# Reading a nanobody's interface with VapC, swap by swap

A leucine sits in a loop of our target, a VapC toxin family PIN domain ribonuclease, offering a greasy foothold in a site rich in acidic residues. Here we vary a nanobody designed against that site. Every structure and binding change below is a computational prediction, not an observation.

Target sequence: MIVLDASALVEAITDLGDRGQQVREVMMGDGDWAMPAHGPTEVANALRGLRLARLTTDAEFHGQLALLQRMELVLFPVSPLLGRVADLAMNAAAYDAAYLALGEVLEARVLTIDRKLATVPGAHADVHVVPVG

Starting nanobody: QGQLVESGGGLVQPGGSLRLSCADAGDTIGYYLMAWYRQAPGKERELVARIRSGGNIRYADFVKGRFTISRDNAKSTLYLQMNSLKPEDTAMYYCARADISELRQGGGIYWGQGTRVTVSA

Computed backbone of the complex, before any changes:
């Protein structure tokens, strides 16, 4: 089981190049994909942001949302994570802290493209940052 | 984390060339989706070209092979080589950075102040 940070999942869905390929390869190596329950909403909002910036077409945006909808994600309630979110609050936004907290609870790697997630003081999650190409 | 600063704009004759640069001294450009946009007076801002962190490139249809986007990650600099310039290319050109991690919560697009390109007949 791996915890997918929203940034990694956006990269997997949207990038046909090397970084998206590397994220998809990690995901295929472990087919049990976990997220906090707000994770799909964050992914959808990032896809919307790309569309509003005209970095994707309408057809791409709708196709990417349809792909997200069909993915078999294991979603975890956020309420049990809020104790750790509180402990990390001075060092990470709540949205990020929930992924780290989930990784700790599940004893699972957190897959991300965001280097900042790997350097959160007080976090105990094993963070796998996918490198730039 | 620094601002994006464009340079290399100017006045050029039709058929001429310009190389635009965009510097971000505070970050590694290679970690972001980077793009060039343009805005002509009275028109909406439009995508010119974008490059993904893995090197995947897309151009707007109007580019037709005339422009090349590239970056130098060691210098944290994005480039737009513009060849065979036409009067229709006259616009303010903007560099943009999209931070995928921040887009999920709104925002996450960072804009430069722009550099003016004038192609005079």

Each round makes one swap in the baseline, the best design so far. Numbering runs sequentially along each chain, and CDR1 to CDR3 are the binder's variable loops.

## Leucine 103 to alanine

Is leucine 103 to alanine an upgrade? No, it is predicted to be a severe downgrade. In CDR3, Leu103 lies against Ala46, Gly49 and Leu50 on a target helix. Alanine keeps the backbone hydrogen bond to the target's Asn45 but packs against only Ala46. New contacts from binder Tyr31 apparently cannot replace that nonpolar coverage.

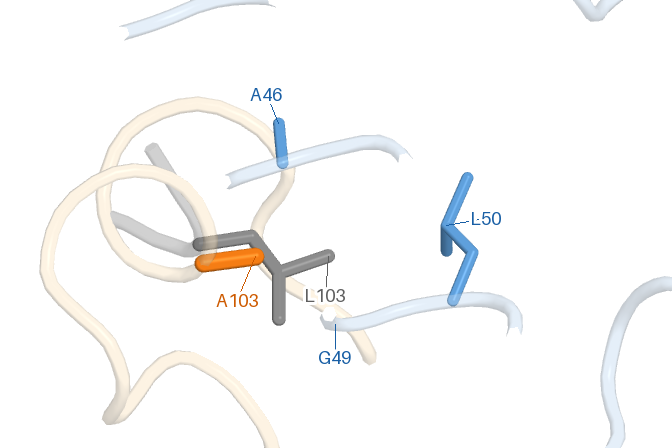
Leucine 103 (old, gray) to alanine (new, orange), with target Ala46, Gly49 and Leu50 in blue. Throughout, dashed lines are the polar contacts of just the one model drawn; only those that persist from model to model count as bonds in the text.

## Alanine 35 to methionine

Does alanine 35 to methionine count as a gain in binding? No, it loses predicted binding. Ala35 in CDR1 only grazes the target's Leu55, while methionine presses against it. Binder Ile100 meanwhile loses touch with target Leu50, though the contacts alone do not explain the decline.

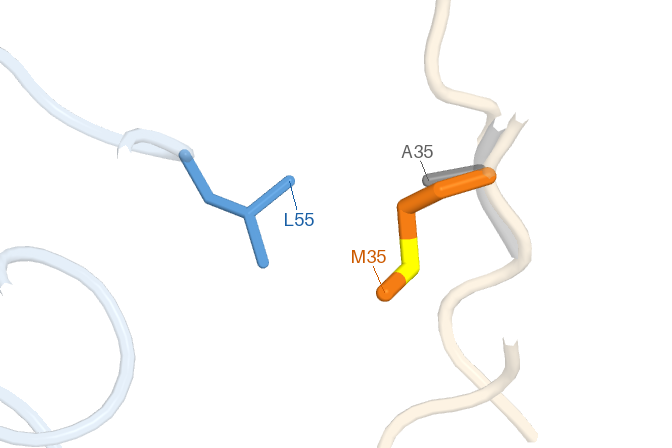
Alanine 35 to methionine, beside target Leu55.

## Arginine 104 to tyrosine

Does the nanobody bind better with arginine 104 to tyrosine? No, worse, according to the model. Arg104 in CDR3 forms salt bridges with the target's Asp5, Glu42 and Asp96. Tyrosine still touches Glu42 and hydrogen-bonds to Asp96, but a neutral ring probably suits this acidic cluster less well than a positive charge.

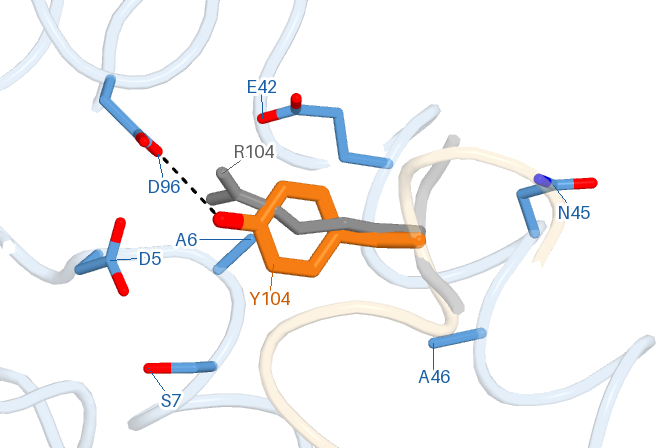
Arginine 104 to tyrosine, among target Asp5, Glu42 and Asp96.

## Aspartate 99 to glutamate

What does aspartate 99 to glutamate do? It leaves predicted binding essentially unchanged. Neither residue makes lasting contact with the target from this CDR3 position, and the charge is conserved, which may explain the indifference. The baseline keeps aspartate.

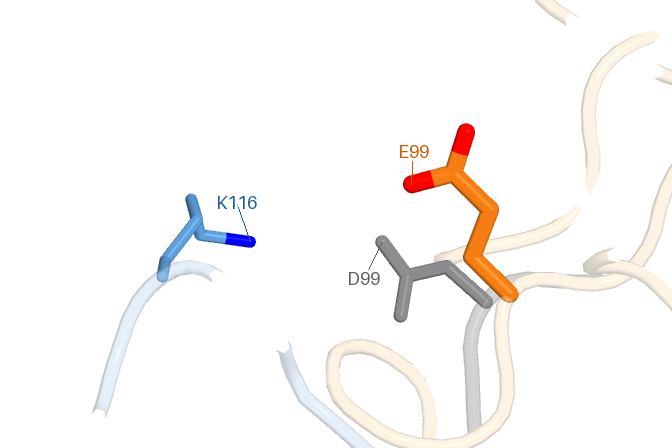
Aspartate 99 to glutamate, with target Lys116.

## Leucine 33 to phenylalanine

Would the leucine 33 to phenylalanine variant outcompete the baseline? No, it is expected to lose badly. Leu33 in CDR1 rests on the target's Leu55, and phenylalanine reaches Leu50 as well. However, binder Ile100 gives up its packing against target Leu50 and Ile113, suggesting that the ring crowds its neighbor.

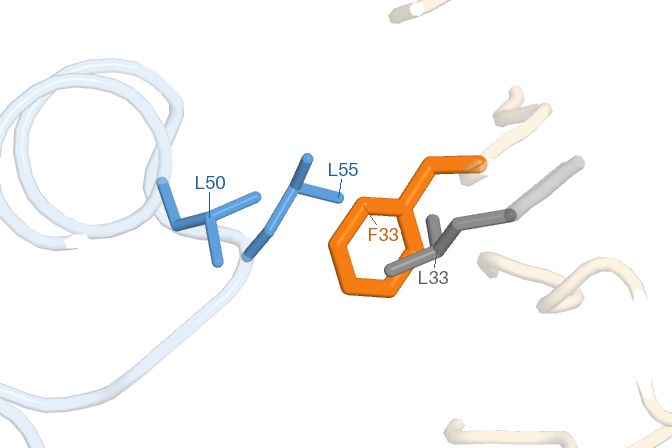
Leucine 33 to phenylalanine, beside target Leu50 and Leu55.

## Tyrosine 31 to serine

Does tyrosine 31 to serine make a stronger or weaker candidate? Neither: the predictions look equivalent. Tyr31 in CDR1 leans on the target's Arg115 and Val132, with a backbone hydrogen bond to Arg19. Serine merely brushes Arg19 and Val132, so the ring's contacts seem dispensable.

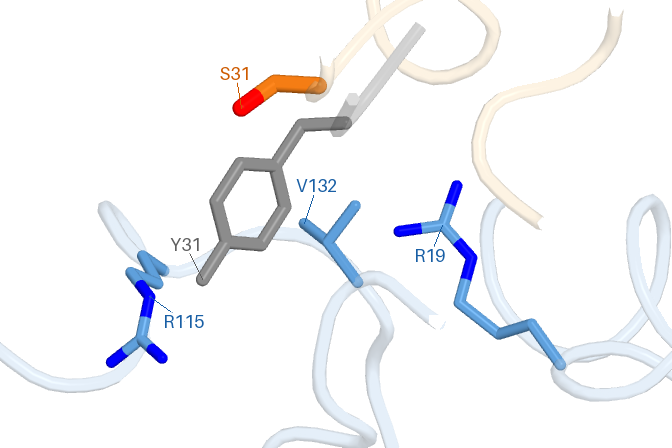
Tyrosine 31 to serine, with target Arg19, Arg115 and Val132.

## Tyrosine 31 to alanine

Is tyrosine 31 to alanine an upgrade? No, the model sees more of a sidegrade. Alanine also gives up the ring's packing and only skims the target's Arg19 and Val132. Since it lacks serine's hydroxyl, that group appears unnecessary too. The starting design remains the baseline.

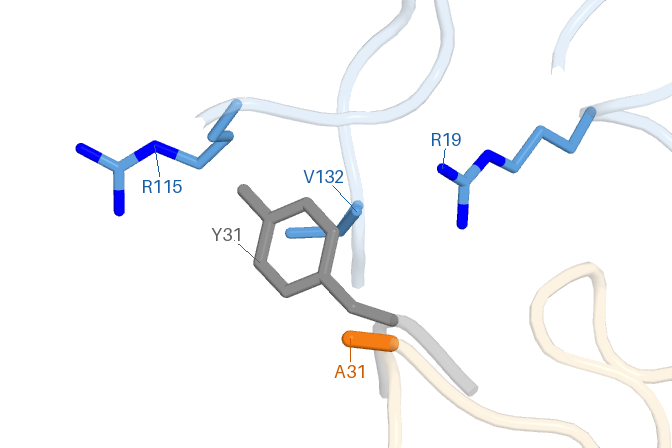
Tyrosine 31 to alanine, with target Arg19, Arg115 and Val132.

## Glycine 54 to isoleucine

Should glycine 54 to isoleucine be considered a gain in binding? No, computed binding falls. Gly54 in CDR2 lightly touches the target's Asp15, Asp18 and Arg19. Isoleucine finds no stable partner, and binder Ser53 loses its hydrogen bond to target Glu11. The loop may need glycine's small size or backbone freedom.

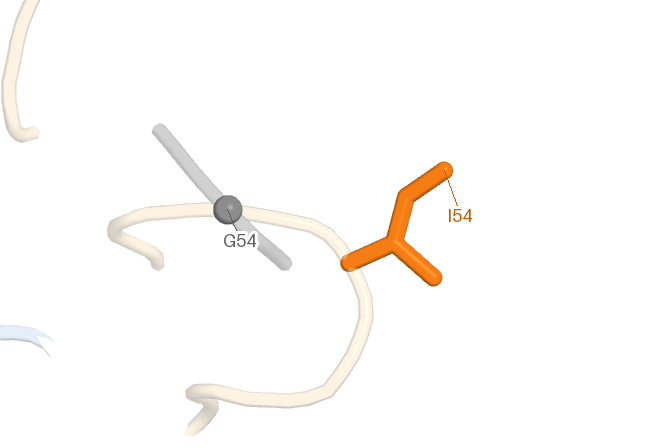
Glycine 54 to isoleucine, with the old binder overlaid on the new pose and no target residue near enough to draw.

## Alanine 98 to valine

Does the nanobody bind better with alanine 98 to valine? Yes, far better in the prediction. Ala98 in CDR3 scarcely reaches the target's Leu55, whereas valine nestles against it, joined by the binder's framework residue Leu47. A small branched side chain plausibly fills a hydrophobic gap. Binder Ile100 loses contact with target Leu50, so that loss need not be costly. Val98 enters the baseline.

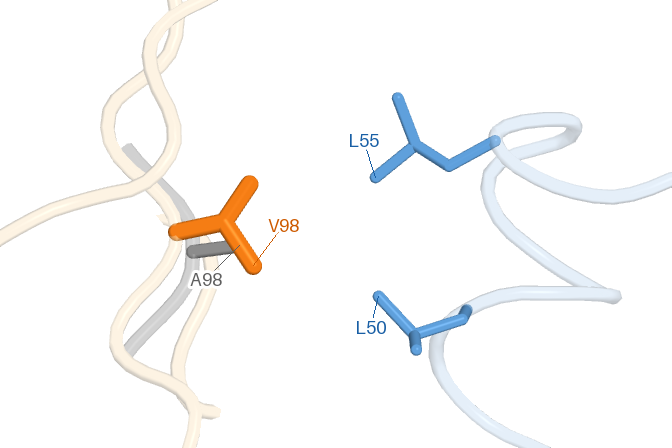
Alanine 98 to valine, beside target Leu50 and Leu55.

## Arginine 52 to lysine

How does arginine 52 to lysine affect binding? The model says it impairs it. Arg52 in CDR2 forms salt bridges with the target's Glu11 and Asp15 and lies against Thr14 and Asp15. Lysine keeps the Asp15 bridge and bonds to Thr14's backbone, but loses Glu11 and the packing, apparently with too little in return.

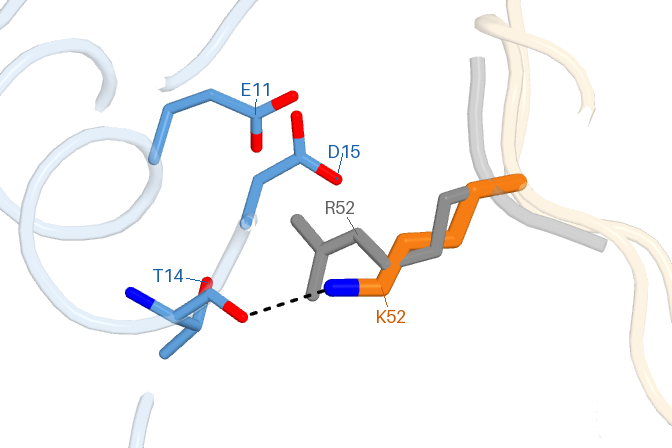
Arginine 52 to lysine, with target Glu11, Thr14 and Asp15.

## Serine 53 to lysine

Would the serine 53 to lysine variant beat the baseline to the target? No, it is predicted to trail far behind. Ser53 in CDR2 hydrogen-bonds to the target's Glu11 and Arg19. Lysine trades those bonds for packing against Arg19 and Val132, bringing like charges together. Both the lost bonds and repulsion from Arg19 probably hurt.

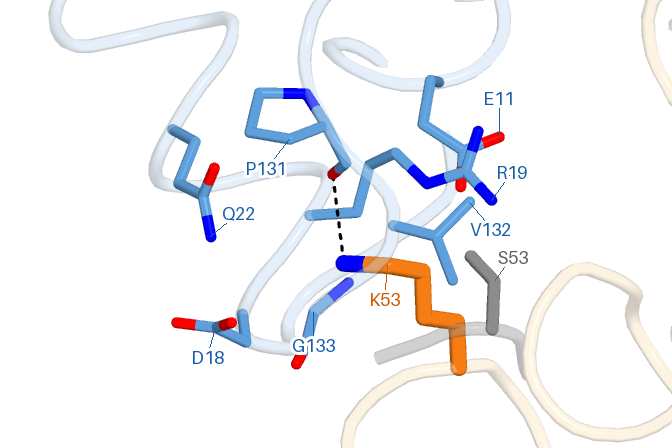
Serine 53 to lysine, near target Glu11, Arg19 and Val132.

## Glutamine 105 to tyrosine

Is the candidate stronger or weaker with glutamine 105 to tyrosine? Stronger, the model suggests. Gln105 in CDR3 rests against the target's Tyr95. Tyrosine keeps that contact, extends across Glu42 and hydrogen-bonds to Asp96. A broad ring with a polar tip seems well matched to this edge of the acidic cluster. Tyr105 joins Val98 in the baseline.

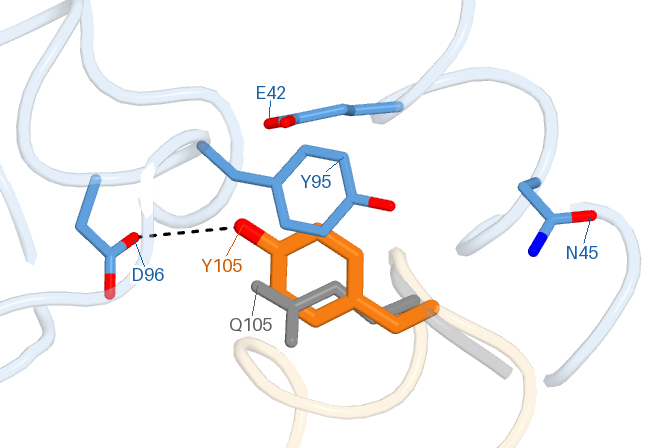
Glutamine 105 to tyrosine, with target Glu42, Tyr95 and Asp96.

## Arginine 104 to glutamine

Is arginine 104 to glutamine an upgrade? No, it is a predicted downgrade. Glutamine still touches the target's Glu42 and keeps the backbone bond to Asn45, but the salt bridges vanish. Binder Ser101 also loses its hydrogen bond to target Asp114. As with tyrosine here, the missing charge is the likely cause.

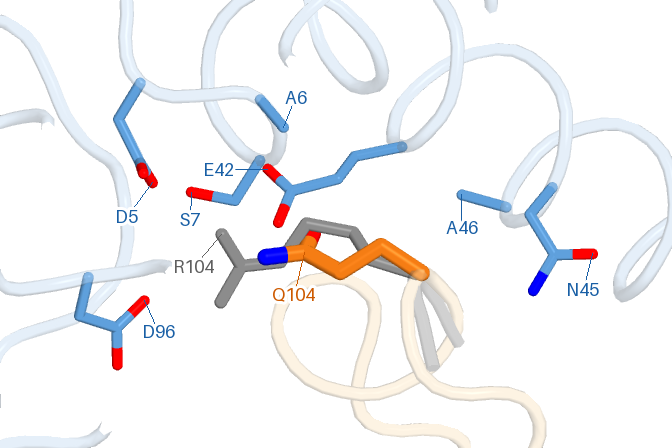
Arginine 104 to glutamine, among target Asp5, Glu42, Asn45 and Asp96.

## Arginine 52 to threonine

Does arginine 52 to threonine qualify as a gain in binding? Yes, it gains predicted binding. Threonine gives up arginine's salt bridges but touches and hydrogen-bonds to the target's Asp15. The backbone of binder Gly54 now bonds to target Asp15 and Asp18, and binder Asn56 meets target Leu16.

Unlike lysine, the short side chain may let CDR2 settle closer. That seems to outweigh lost hydrogen bonds from binder Ser53 to target Arg19 and binder Tyr105 to target Asp96. Thr52 is carried forward.

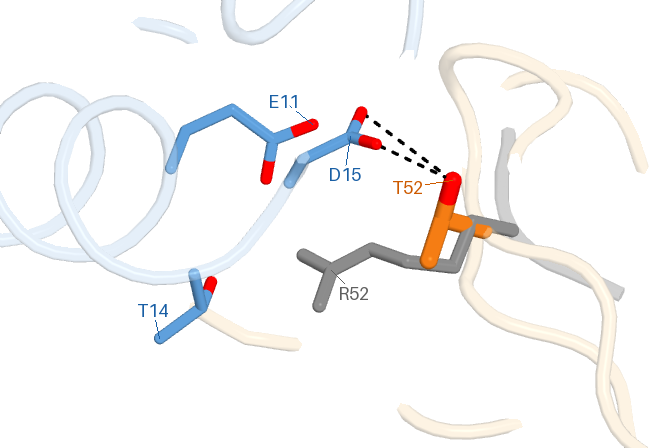
Arginine 52 to threonine, with target Glu11, Thr14 and Asp15.

## Serine 53 to proline

Does the nanobody bind better with serine 53 to proline? No, modelled binding is far worse. Proline touches the target's Gly17 but has no hydroxyl to bond with Glu11, and binder Thr52 shifts from target Asp15 to Leu16 and Asp18. Like the lysine swap, this suggests that serine's bond and fit matter.

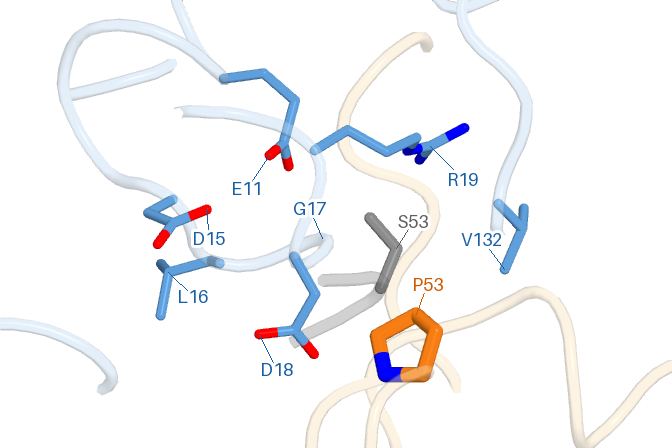
Serine 53 to proline, near target Glu11, Asp15 and Gly17.

## Glycine 54 to proline

What does glycine 54 to proline do to binding? It is predicted to impair it sharply. Gly54's backbone hydrogen bonds to the target's Asp15 and Asp18 give way to packing against Gly17 and Asp18. Proline has no amide hydrogen to donate and, like isoleucine, probably restricts a loop shape that glycine allows.

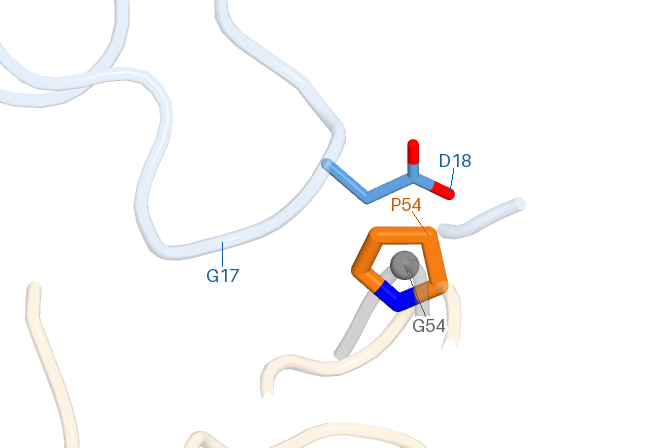
Glycine 54 to proline, beside target Gly17 and Asp18, with the old binder overlaid on the new pose.

## Tyrosine 105 to glutamine

Would the tyrosine 105 to glutamine variant outcompete the baseline? No, it is expected to lose by a wide margin. In this baseline, Tyr105 covers the target's Glu42 and Tyr95 and hydrogen-bonds to Glu42. Glutamine retains only Tyr95. Farther away, binder Asp27 loses its salt bridge to target Arg115 and binder Thr52 leaves target Asp15, hinting at a broader shift in the pose.

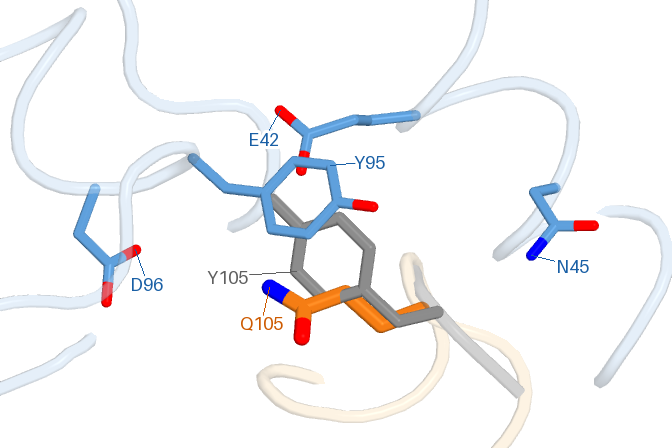
Tyrosine 105 to glutamine, with target Glu42 and Tyr95.

## Tyrosine 105 to lysine

Would tyrosine 105 to lysine give a stronger or weaker candidate? Much weaker, the prediction suggests. Lysine stays against the target's Tyr95 and gains a salt bridge to Asp96, but abandons Glu42. Binder Asp27 and Thr52 again lose their bonds to target Arg115 and Asp15. Complementary charge appears to be no substitute for the ring's fit.

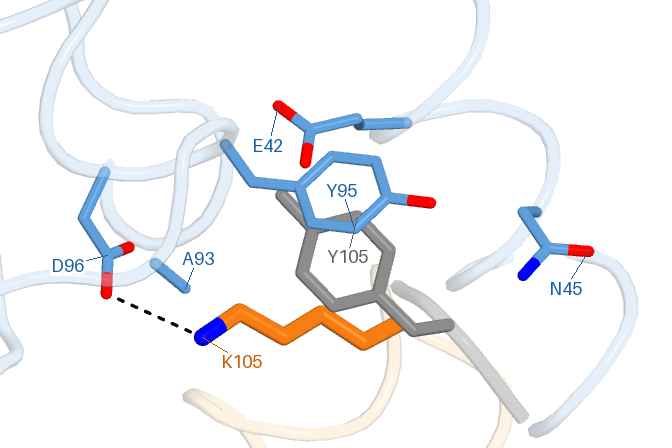
Tyrosine 105 to lysine, with target Glu42, Tyr95 and Asp96.

## The resulting nanobody

The best design combines alanine 98 to valine, glutamine 105 to tyrosine and arginine 52 to threonine. It is predicted to bind far better than the start, and its interface is modelled with confidence.

Final sequence: QGQLVESGGGLVQPGGSLRLSCADAGDTIGYYLMAWYRQAPGKERELVARITSGGNIRYADFVKGRFTISRDNAKSTLYLQMNSLKPEDTAMYYCARVDISELRYGGGIYWGQGTRVTVSA

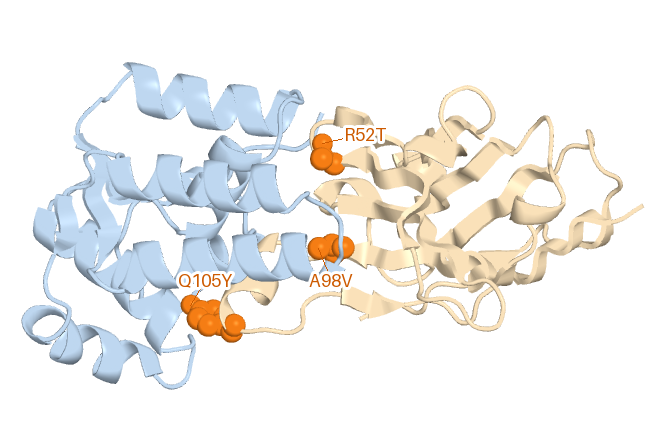
The whole final complex, with the target pale blue, the binder pale orange and side chains that differ from the start as orange spheres.

## What this target wants from a binder

At the target's acidic cluster of Asp5, Glu42 and Asp96, the predictions favor a division of labor in CDR3. Binder Arg104 supplies positive charge, while Tyr105 supplies a ring that spans target Glu42 and Tyr95. Next door, binder position 103 needs leucine's nonpolar reach to cover the target helix.

Around the target's Leu55, they favor carefully sized hydrophobic residues: valine at binder position 98, leucine at 33 and alanine at 35. Along the target's stretch from Glu11 to Asp18, they favor a compact CDR2, with small polar side chains at Thr52 and Ser53 and a flexible Gly54. Binder positions 31 and 99 tolerate the swaps tried.

The predictions argue against extra bulk at binder positions 33 and 35, trimming 103, neutralizing 104 or removing the ring at 105. In CDR2, they discourage lysine at 52 or 53, proline at 53 or 54, and isoleucine at 54.